The target is a ubiquitin-like protease family profile domain-containing protein from Asterozoa, possibly just one domain of it. Its site joins a largely hydrophobic helical surface to a more polar stretch of strands and loop.

Target sequence: MAASSEQKVLSYHDTLLRNSDLQLLDGPRWLNDKLISFAFEYFEYDKFKDLAGKVAFVSPEVTQCIKLSRDDEVAIFLDPLDLSSKDFVFLAVNDHHCQDSAGGSHWSLLIFDRTDNKFSHYDSSGSMNQGSAMILCCKLHPFLKASGEITLVAEECPQQDNGYDCGLYVICVAEHLCQQMIDGNTEPLRQKVTGKTVQDKRTELKTLIHNLAREGTR

Starting minibinder, 63 residues: MRRFRVRGTKLTKILIYLFKRRGINLKVEKDPDTLVIESVEDPSLYQYLYLYKDYFEDYEFDD

Predicted starting complex, target first:
């Protein structure tokens, strides 16, 4: 039982997924940082690789290290990311206080847009992850080399109707926004990211992970 | 002296640099896909490994 849950399923760039990670896709379960990290790396190295010169995806683990870093050490985590060269920076924001609501973590999406010179925050469960997003904006801003004051906009975002889908909303919203950069589609998020889309994404991710794992064993 | 292996990710390389900058005496050898770390037994190293344990996957001691 414990040995099978620890069994490695997929090694994908920096992300290592085990059976226990994949089981979280079998709802109604919260996603962990490893699943979001996998999705961001899949976007970066495969699905949206043509955006790699313009878009940075910062893994949830690195984002948490930035958030918790001492002021005199934050550069150690930020300098290697070369954020000043990017037009867009995508981050997954975690609020440790989400444990009180549905017994799980709360995830939201923070994006810096250099052209508009603003941070956009997409939160599928109310609006209260805004404080954690602002903390990150303050730490990131000096390393973006952006002019002026920090602007953080709470964007309209499809709202989850349960306590555990927030990680899927992060992935689906990030995917939609990246797709818009490629094809120029101006469809609103509310039309493309729905409860059905989010539920389908769980199956889609499981299939993708299994396909990638099968290719690695050959 | 203790030896241990960690997955060689961008984050683990950054954390090892942080440990060195904080004065922890350690040596790092590259092995395919892993970092092999040798250190004099230093309580500070174990405290930092515990603090960041969620980011050091495939963490094991070579005893």
């Amino acid at each position: 039982m414990a040995a099978s849950s620890e069994q490695k399923v997929l090694s994908y760039h920096d992300t290592l997924l085990r059976n226990s990670d994949l089981q979280l896709l079998d709802g109604p379960r919260w996603l962990n940082d490893k699943l979001i990290s996998f999705a961001f790396e899949y976007f970066e190295y495969d699905k949206f690789k043509d955006l790699a010169g313009k878009v940075a995806f910062v893994s949830p683990e690195v984002t948490q290290c930035i958030k918790l870093s001492r002021d005199d050490e934050v550069a150690i985590f930020l300098d290697p990311l070369d954020l000043s060269s990017k037009d867009f920076v995508f981050l997954a924001v975690n609020d440790h206080h989400c444990q009180d609501s549905a017994g799980g973590s709360h995830w939201s999406l923070l994006i810096f847009d250099r052209t508009d010179n603003k941070f956009s925050h997409y939160d599928s469960s109310g609006s209260m992850n805004q404080g954690s997003a602002m903390i990150l904006c303050c730490k990131l801003h000096p390393f973006l080399k952006a002019s002026g004051e920090i602007t953080l906009v709470a964007e309209e975002c499809p709202q989850q109707d349960n306590g555990y889908d927030c990680g899927l909303y992060v992935i689906c919203v990030a995917e939609h926004l990246c797709q818009q950069m490629i094809d120029g589609n101006t469809e609103p998020l509310r039309q493309k990211v729905t409860g059905k889309t989010v539920q389908d994404k769980r199956t889609e991710l499981k299939t993708l992970i299994h396909n990638l794992a099968r290719e690695g064993t050959r | 002296m203790r030896r241990f292996r960690v997955r060689g990710t961008k984050l683990t390389k950054i954390l090892i640099y942080l440990f060195k900058r904080r004065g922890i005496n350690l040596k790092v050898e590259k092995d395919p896909d892993t970092l092999v770390i040798e250190s004099v037994e230093d309580p500070s190293l174990y405290q930092y490994l515990y603090l960041y344990k969620d980011y050091f996957e495939d963490y094991e001691f070579d005893d």

The binder's first helix lies against target Val62, Ile76, Phe77 and Pro80, while its first strand meets target Ser11 through Leu16. All structures here are predicted, and changes in binding come from a model's assessment of them, not from measurement. Each variant is compared with the parent sequence, the best design up to that point.

What does Tyr52Phe do in the binder's second helix?

Result: The variant scores below the parent sequence and is dropped. Tyr52 rests against target Cys65, whereas the Phe version has no reliably predicted placement. Only a hydroxyl is removed, which suggests that it matters, though the contact does not show why.

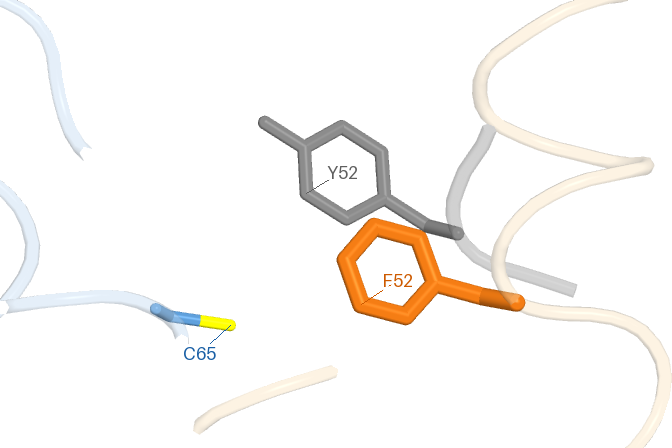
Tyr52Phe is overlaid on the parent pose near target Cys65, with the old side chain gray, the new one orange and the target blue. Here and below, any dashes link polar atoms that lie close in one sampled model; the discussion ignores those that don't recur across predictions.

How does Arg21His, in the first helix, fare?

Result: It is expected to be a stronger binder and becomes the parent sequence. His21 lies against target Ile76 as Arg did, while binder Leu11 loses contact with target Cys65 and Phe77. A shorter, mostly neutral side chain may suit hydrophobic Ile76 better, but no new contact explains the gain.

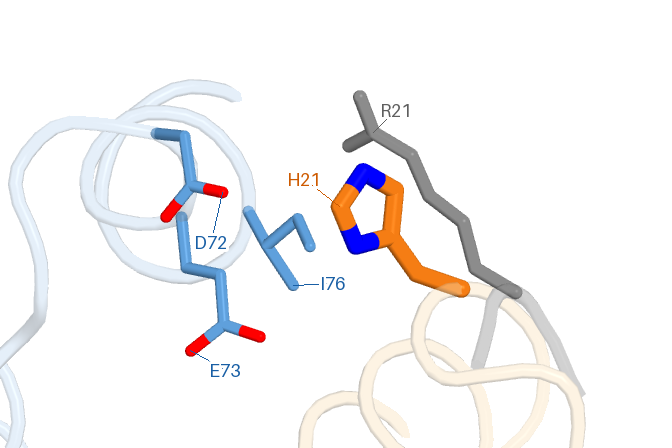
Arg21His is shown with target Asp72, Glu73 and Ile76.

What follows from Arg7Ile in the first strand?

Result: This variant scores far below the parent sequence, so Arg7 stays. Arg7 hydrogen-bonds to target Ser11 and the backbone of His13, Asp14 and Thr15, and also touches Leu16. An Ile side chain cannot donate hydrogen bonds, which probably explains why no convincing complex is predicted.

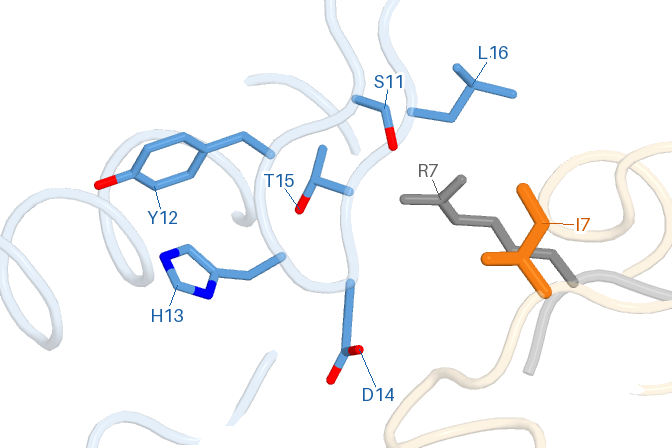
Arg7Ile appears beside target Ser11 through Leu16.

What is the effect of Leu11Ile + Leu18His + Leu51Ala, spread over both helices?

Result: A much weaker binder is expected, and the edits are discarded. In the parent, Leu11 touches target Glu61 and Val62, Leu18 meets target Glu73, Ile76 and Phe77, and Leu51 has no consistent partner. The variant's placement is uncertain. Altered branching at 11 or polarity at 18 could disturb the packing, but neither is tested alone.

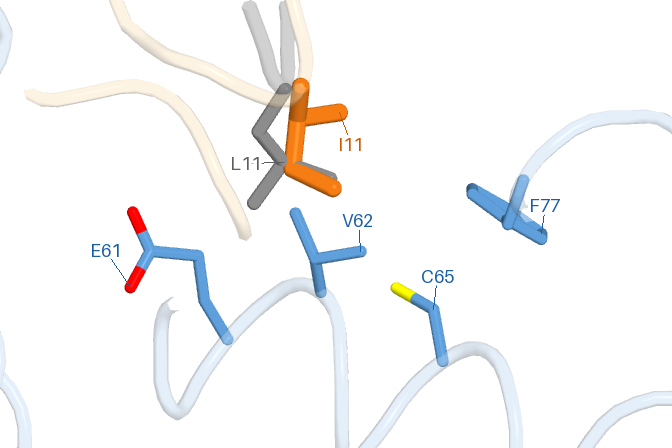
Leu11Ile is drawn with target Glu61, Val62, Cys65 and Phe77.

How does Arg7Tyr + Thr9Glu + His21Val compare?

Result: It scores far below the parent sequence, which is retained. With no dependable pose, the contacts of Arg7, Thr9 and His21 are all in doubt. Tyr is unlikely to reproduce the hydrogen bonds of Arg7, and Glu9 would bring a negative charge beside target Asp14, where Thr sat. Either could contribute.

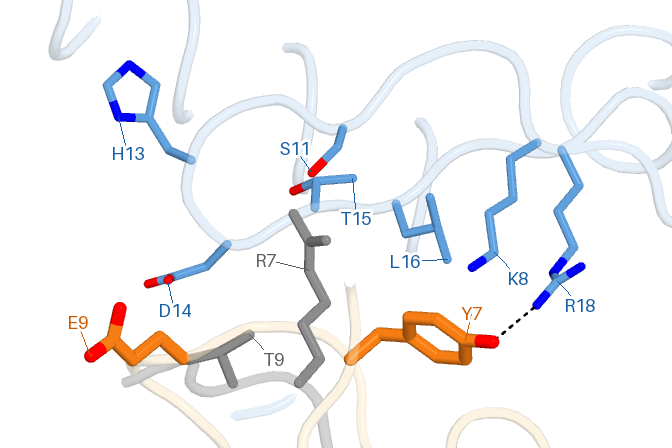
Arg7Tyr + Thr9Glu is shown near target Ser11, His13, Asp14, Thr15 and Leu16.

What happens with Ile14Val + Leu18Met + Asp54Pro?

Result: The variant is expected to be a far weaker binder and is set aside. Ile14 and Leu18 cover target Ile76 and Phe77 in the parent, while Asp54 only grazes target Lys34; the variant cannot be placed with confidence. Val is smaller, Met more flexible, and Pro can distort a helix, but their effects cannot be separated here.

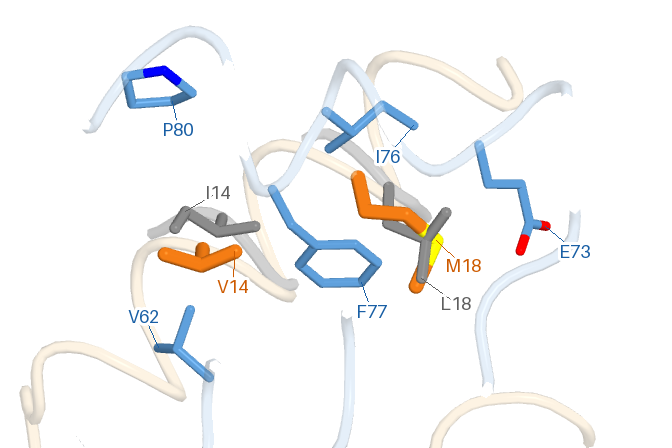
Ile14Val + Leu18Met appears with target Val62, Glu73, Ile76, Phe77 and Pro80.

Where does Phe4Val, in the first strand, leave the design?

Result: It scores about level with the parent sequence and is not adopted. Neither side chain keeps contact with the target, consistent with a position that contributes little to the interface.

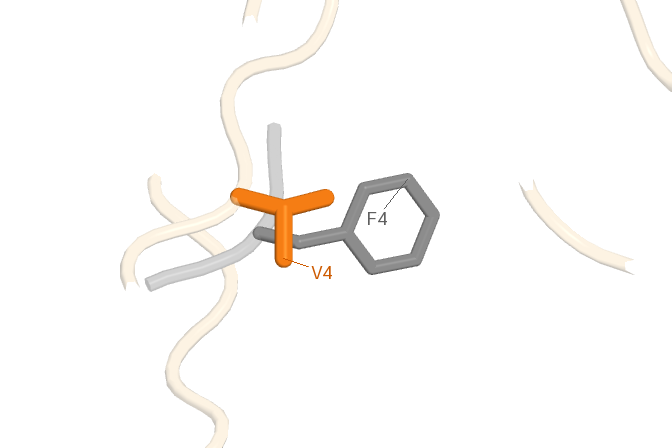
Phe4Val is shown with no target residue near enough to draw.

What does Tyr55Leu do in the second helix?

Result: Predicted binding is essentially unchanged, and Tyr55 stays. Tyr lies against target Glu61 and Cys65, whereas Leu reaches only Glu61. The aromatic ring and its Cys65 contact therefore seem dispensable.

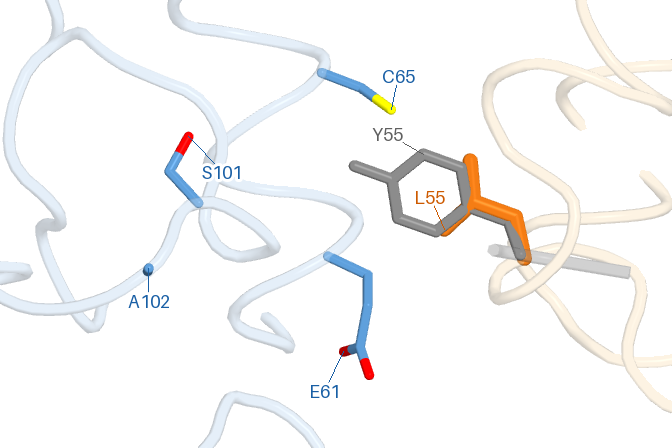
Tyr55Leu is drawn with target Glu61, Cys65, Ser101 and Ala102.

How does Tyr59Leu, in a loop near the binder's C terminus, fare?

Result: It scores far above the parent sequence and takes its place. Neither residue has a steady target contact, and nearby binder Glu57 stops packing against target Lys34. The contacts do not explain the gain, though an effect on the loop's shape is possible.

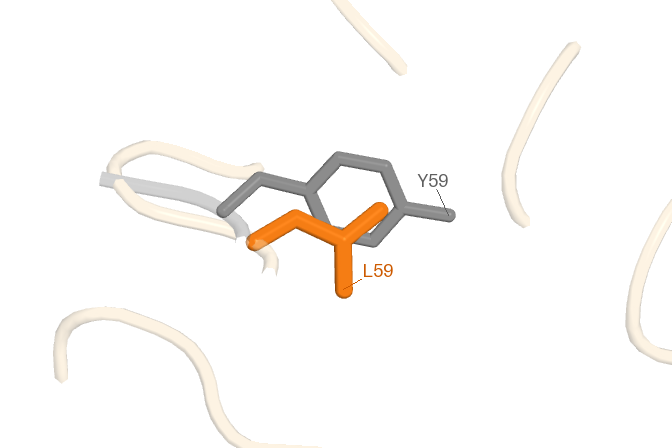
Tyr59Leu appears with no target residue within drawing range.

What follows from Leu11Asn in the first helix?

Result: A far weaker binder is expected, so Leu11 remains. In this parent it nestles against target Glu61, Val62 and Cys65, while the Asn variant has no trustworthy pose. Burying a polar amide without suitable hydrogen-bond partners is costly, a likely problem here.

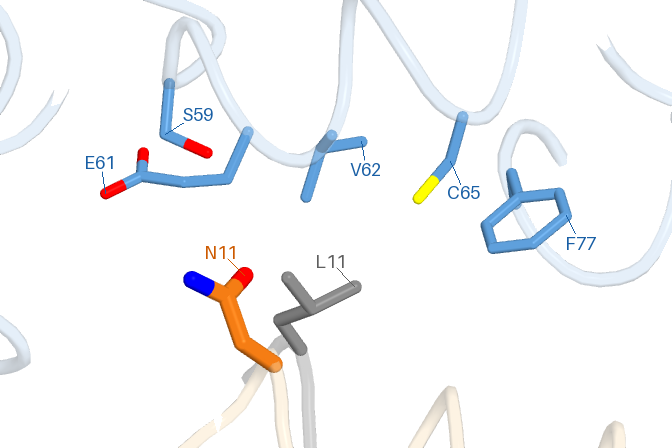
Leu11Asn is shown among target Ser59, Glu61, Val62, Cys65 and Phe77.

What does His21Val do on its own?

Result: The variant and the parent sequence score about the same, and His21 is kept. Val still touches target Ile76; binder Leu11 gains contact with target Phe77, and binder Arg22 stops packing against target Glu73. Either compact side chain seems adequate, which points to Arg7Tyr, Thr9Glu or both as the trouble in the earlier combination.

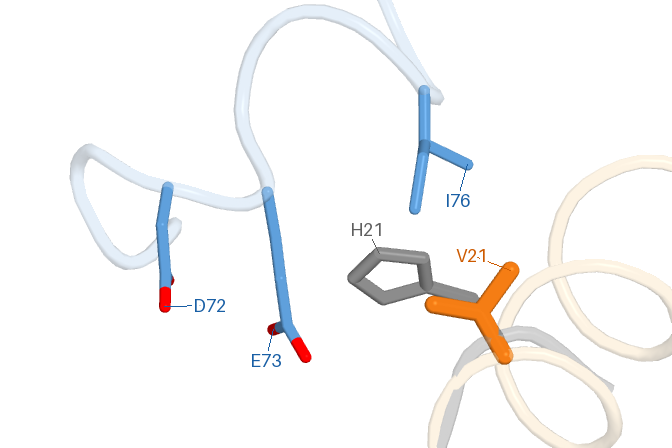
His21Val is drawn beside target Asp72, Glu73 and Ile76.

How does Leu18Lys, in the first helix, compare?

Result: It scores far below the parent sequence and is dropped. Leu18 contacts target Glu73, Ile76 and Phe77. Lys might in principle pair with Glu73, but no reliable complex emerges, suggesting that hydrophobic cover for Ile76 and Phe77 matters more.

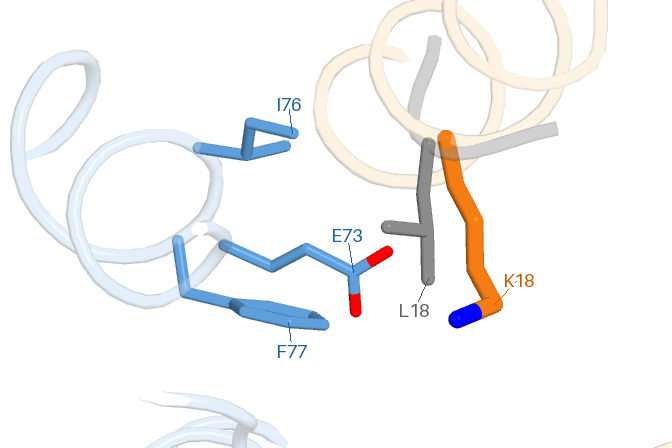
Leu18Lys is overlaid on the parent pose beside target Glu73, Ile76 and Phe77.

What is the effect of Thr9Arg, in the loop before the first helix?

Result: This is expected to be a much weaker binder, and Thr9 stays. Thr sits against target Asp14, yet Arg leaves the binder's placement unresolved despite its complementary charge. Since Glu here also belongs to a low-scoring variant, size or loop geometry may matter more than charge.

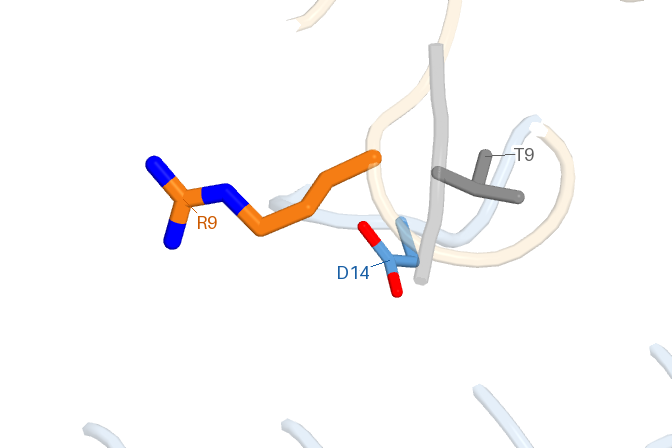
Thr9Arg is superimposed on the parent pose near target Asp14.

What happens with Leu11Met + Leu15Glu + Leu18Asp, all in the first helix?

Result: The variant scores far below the parent sequence and is discarded. Leu11 meets target Glu61, Val62 and Cys65, while Leu15 and Leu18 share target Phe77; after editing, no arrangement is predicted with confidence. Carboxylates probably suit this hydrophobic patch poorly, especially beside target Glu73, though no single edit can be blamed.

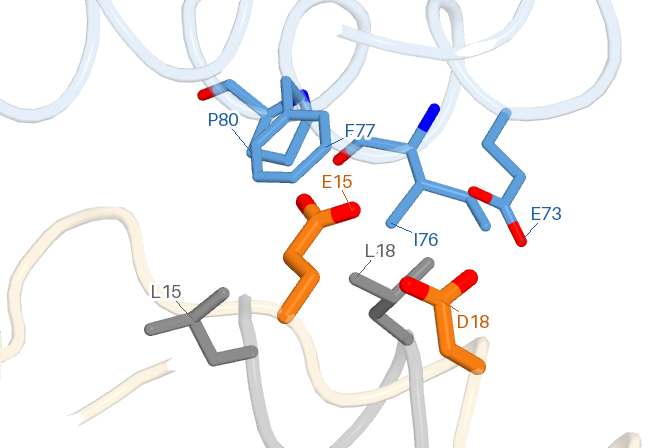
Leu15Glu + Leu18Asp is overlaid on the parent pose with target Glu73, Ile76, Phe77 and Pro80.

How does Ile14Met + Tyr17Glu + Glu57Asp, spanning the first helix and the C-terminal loop, fare?

Result: It scores above the parent sequence and is carried forward. Met14 keeps target Phe77 and Pro80, gives up Ile76, and reaches Val62 and Leu81. Glu17 only brushes target Ile76, against which Tyr rested. Asp57, like Glu, touches target Leu16 and forms salt bridges with Arg18 and Lys34. Elsewhere, binder His21 gains hydrogen bonds to the side chain and backbone of target Asp72, and binder Arg22 loses packing against target Glu73. The longer reach of Met may help, but the gain belongs to the edits together.

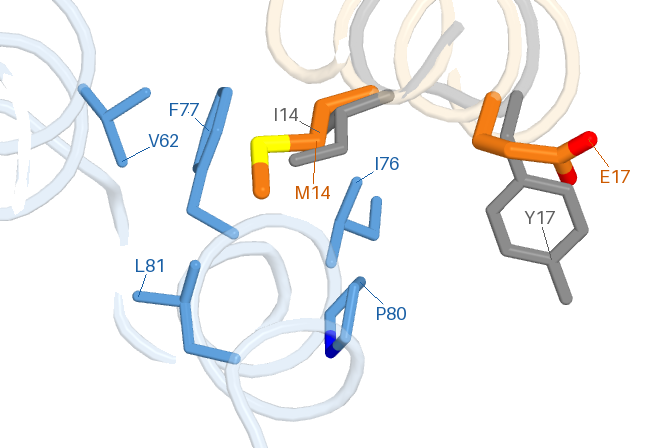
Ile14Met + Tyr17Glu is shown with target Val62, Ile76, Phe77, Pro80 and Leu81.

The best design overall carries Ile14Met + Tyr17Glu + Arg21His + Glu57Asp + Tyr59Leu. It scores far above the starting binder, and its interface is predicted with confidence.

Final sequence: MRRFRVRGTKLTKMLIELFKHRGINLKVEKDPDTLVIESVEDPSLYQYLYLYKDYFDDLEFDD

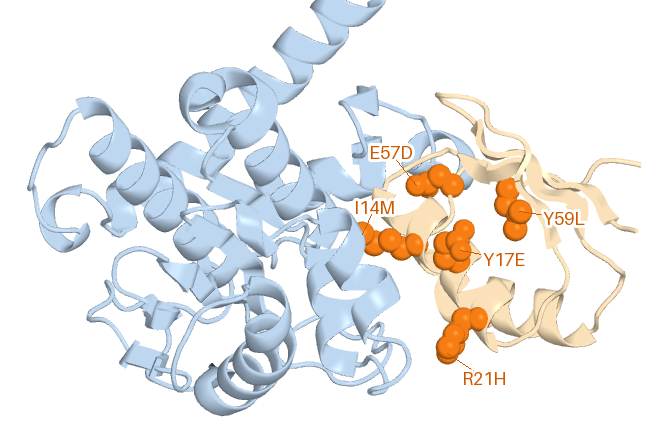
The final complex shows the target in pale blue, the binder in pale orange, and side chains that differ from the start as orange spheres.

Against this target, the predictions favor a hydrophobic helix face of binder Leu11, Met14, Leu15 and Leu18, covering target Val62, Ile76, Phe77, Pro80 and Leu81. They also favor binder Arg7, hydrogen-bonding to target Ser11 and the adjoining backbone, and a small Thr9 beside target Asp14. Around this core, binder His21 bonds to target Asp72, binder Arg22 pairs with target Glu73, and acidic binder positions 57 and 58 meet target Lys8, Arg18 and Lys34.

Elsewhere in the binder, Tyr is preferred to Phe at 52 and Leu to Tyr at 59, while Val at 4 and Leu at 55 are tolerated. The predictions argue against polar or charged side chains at 11 and 18, and probably at 15, against long charged ones at 9, and against replacing Arg7.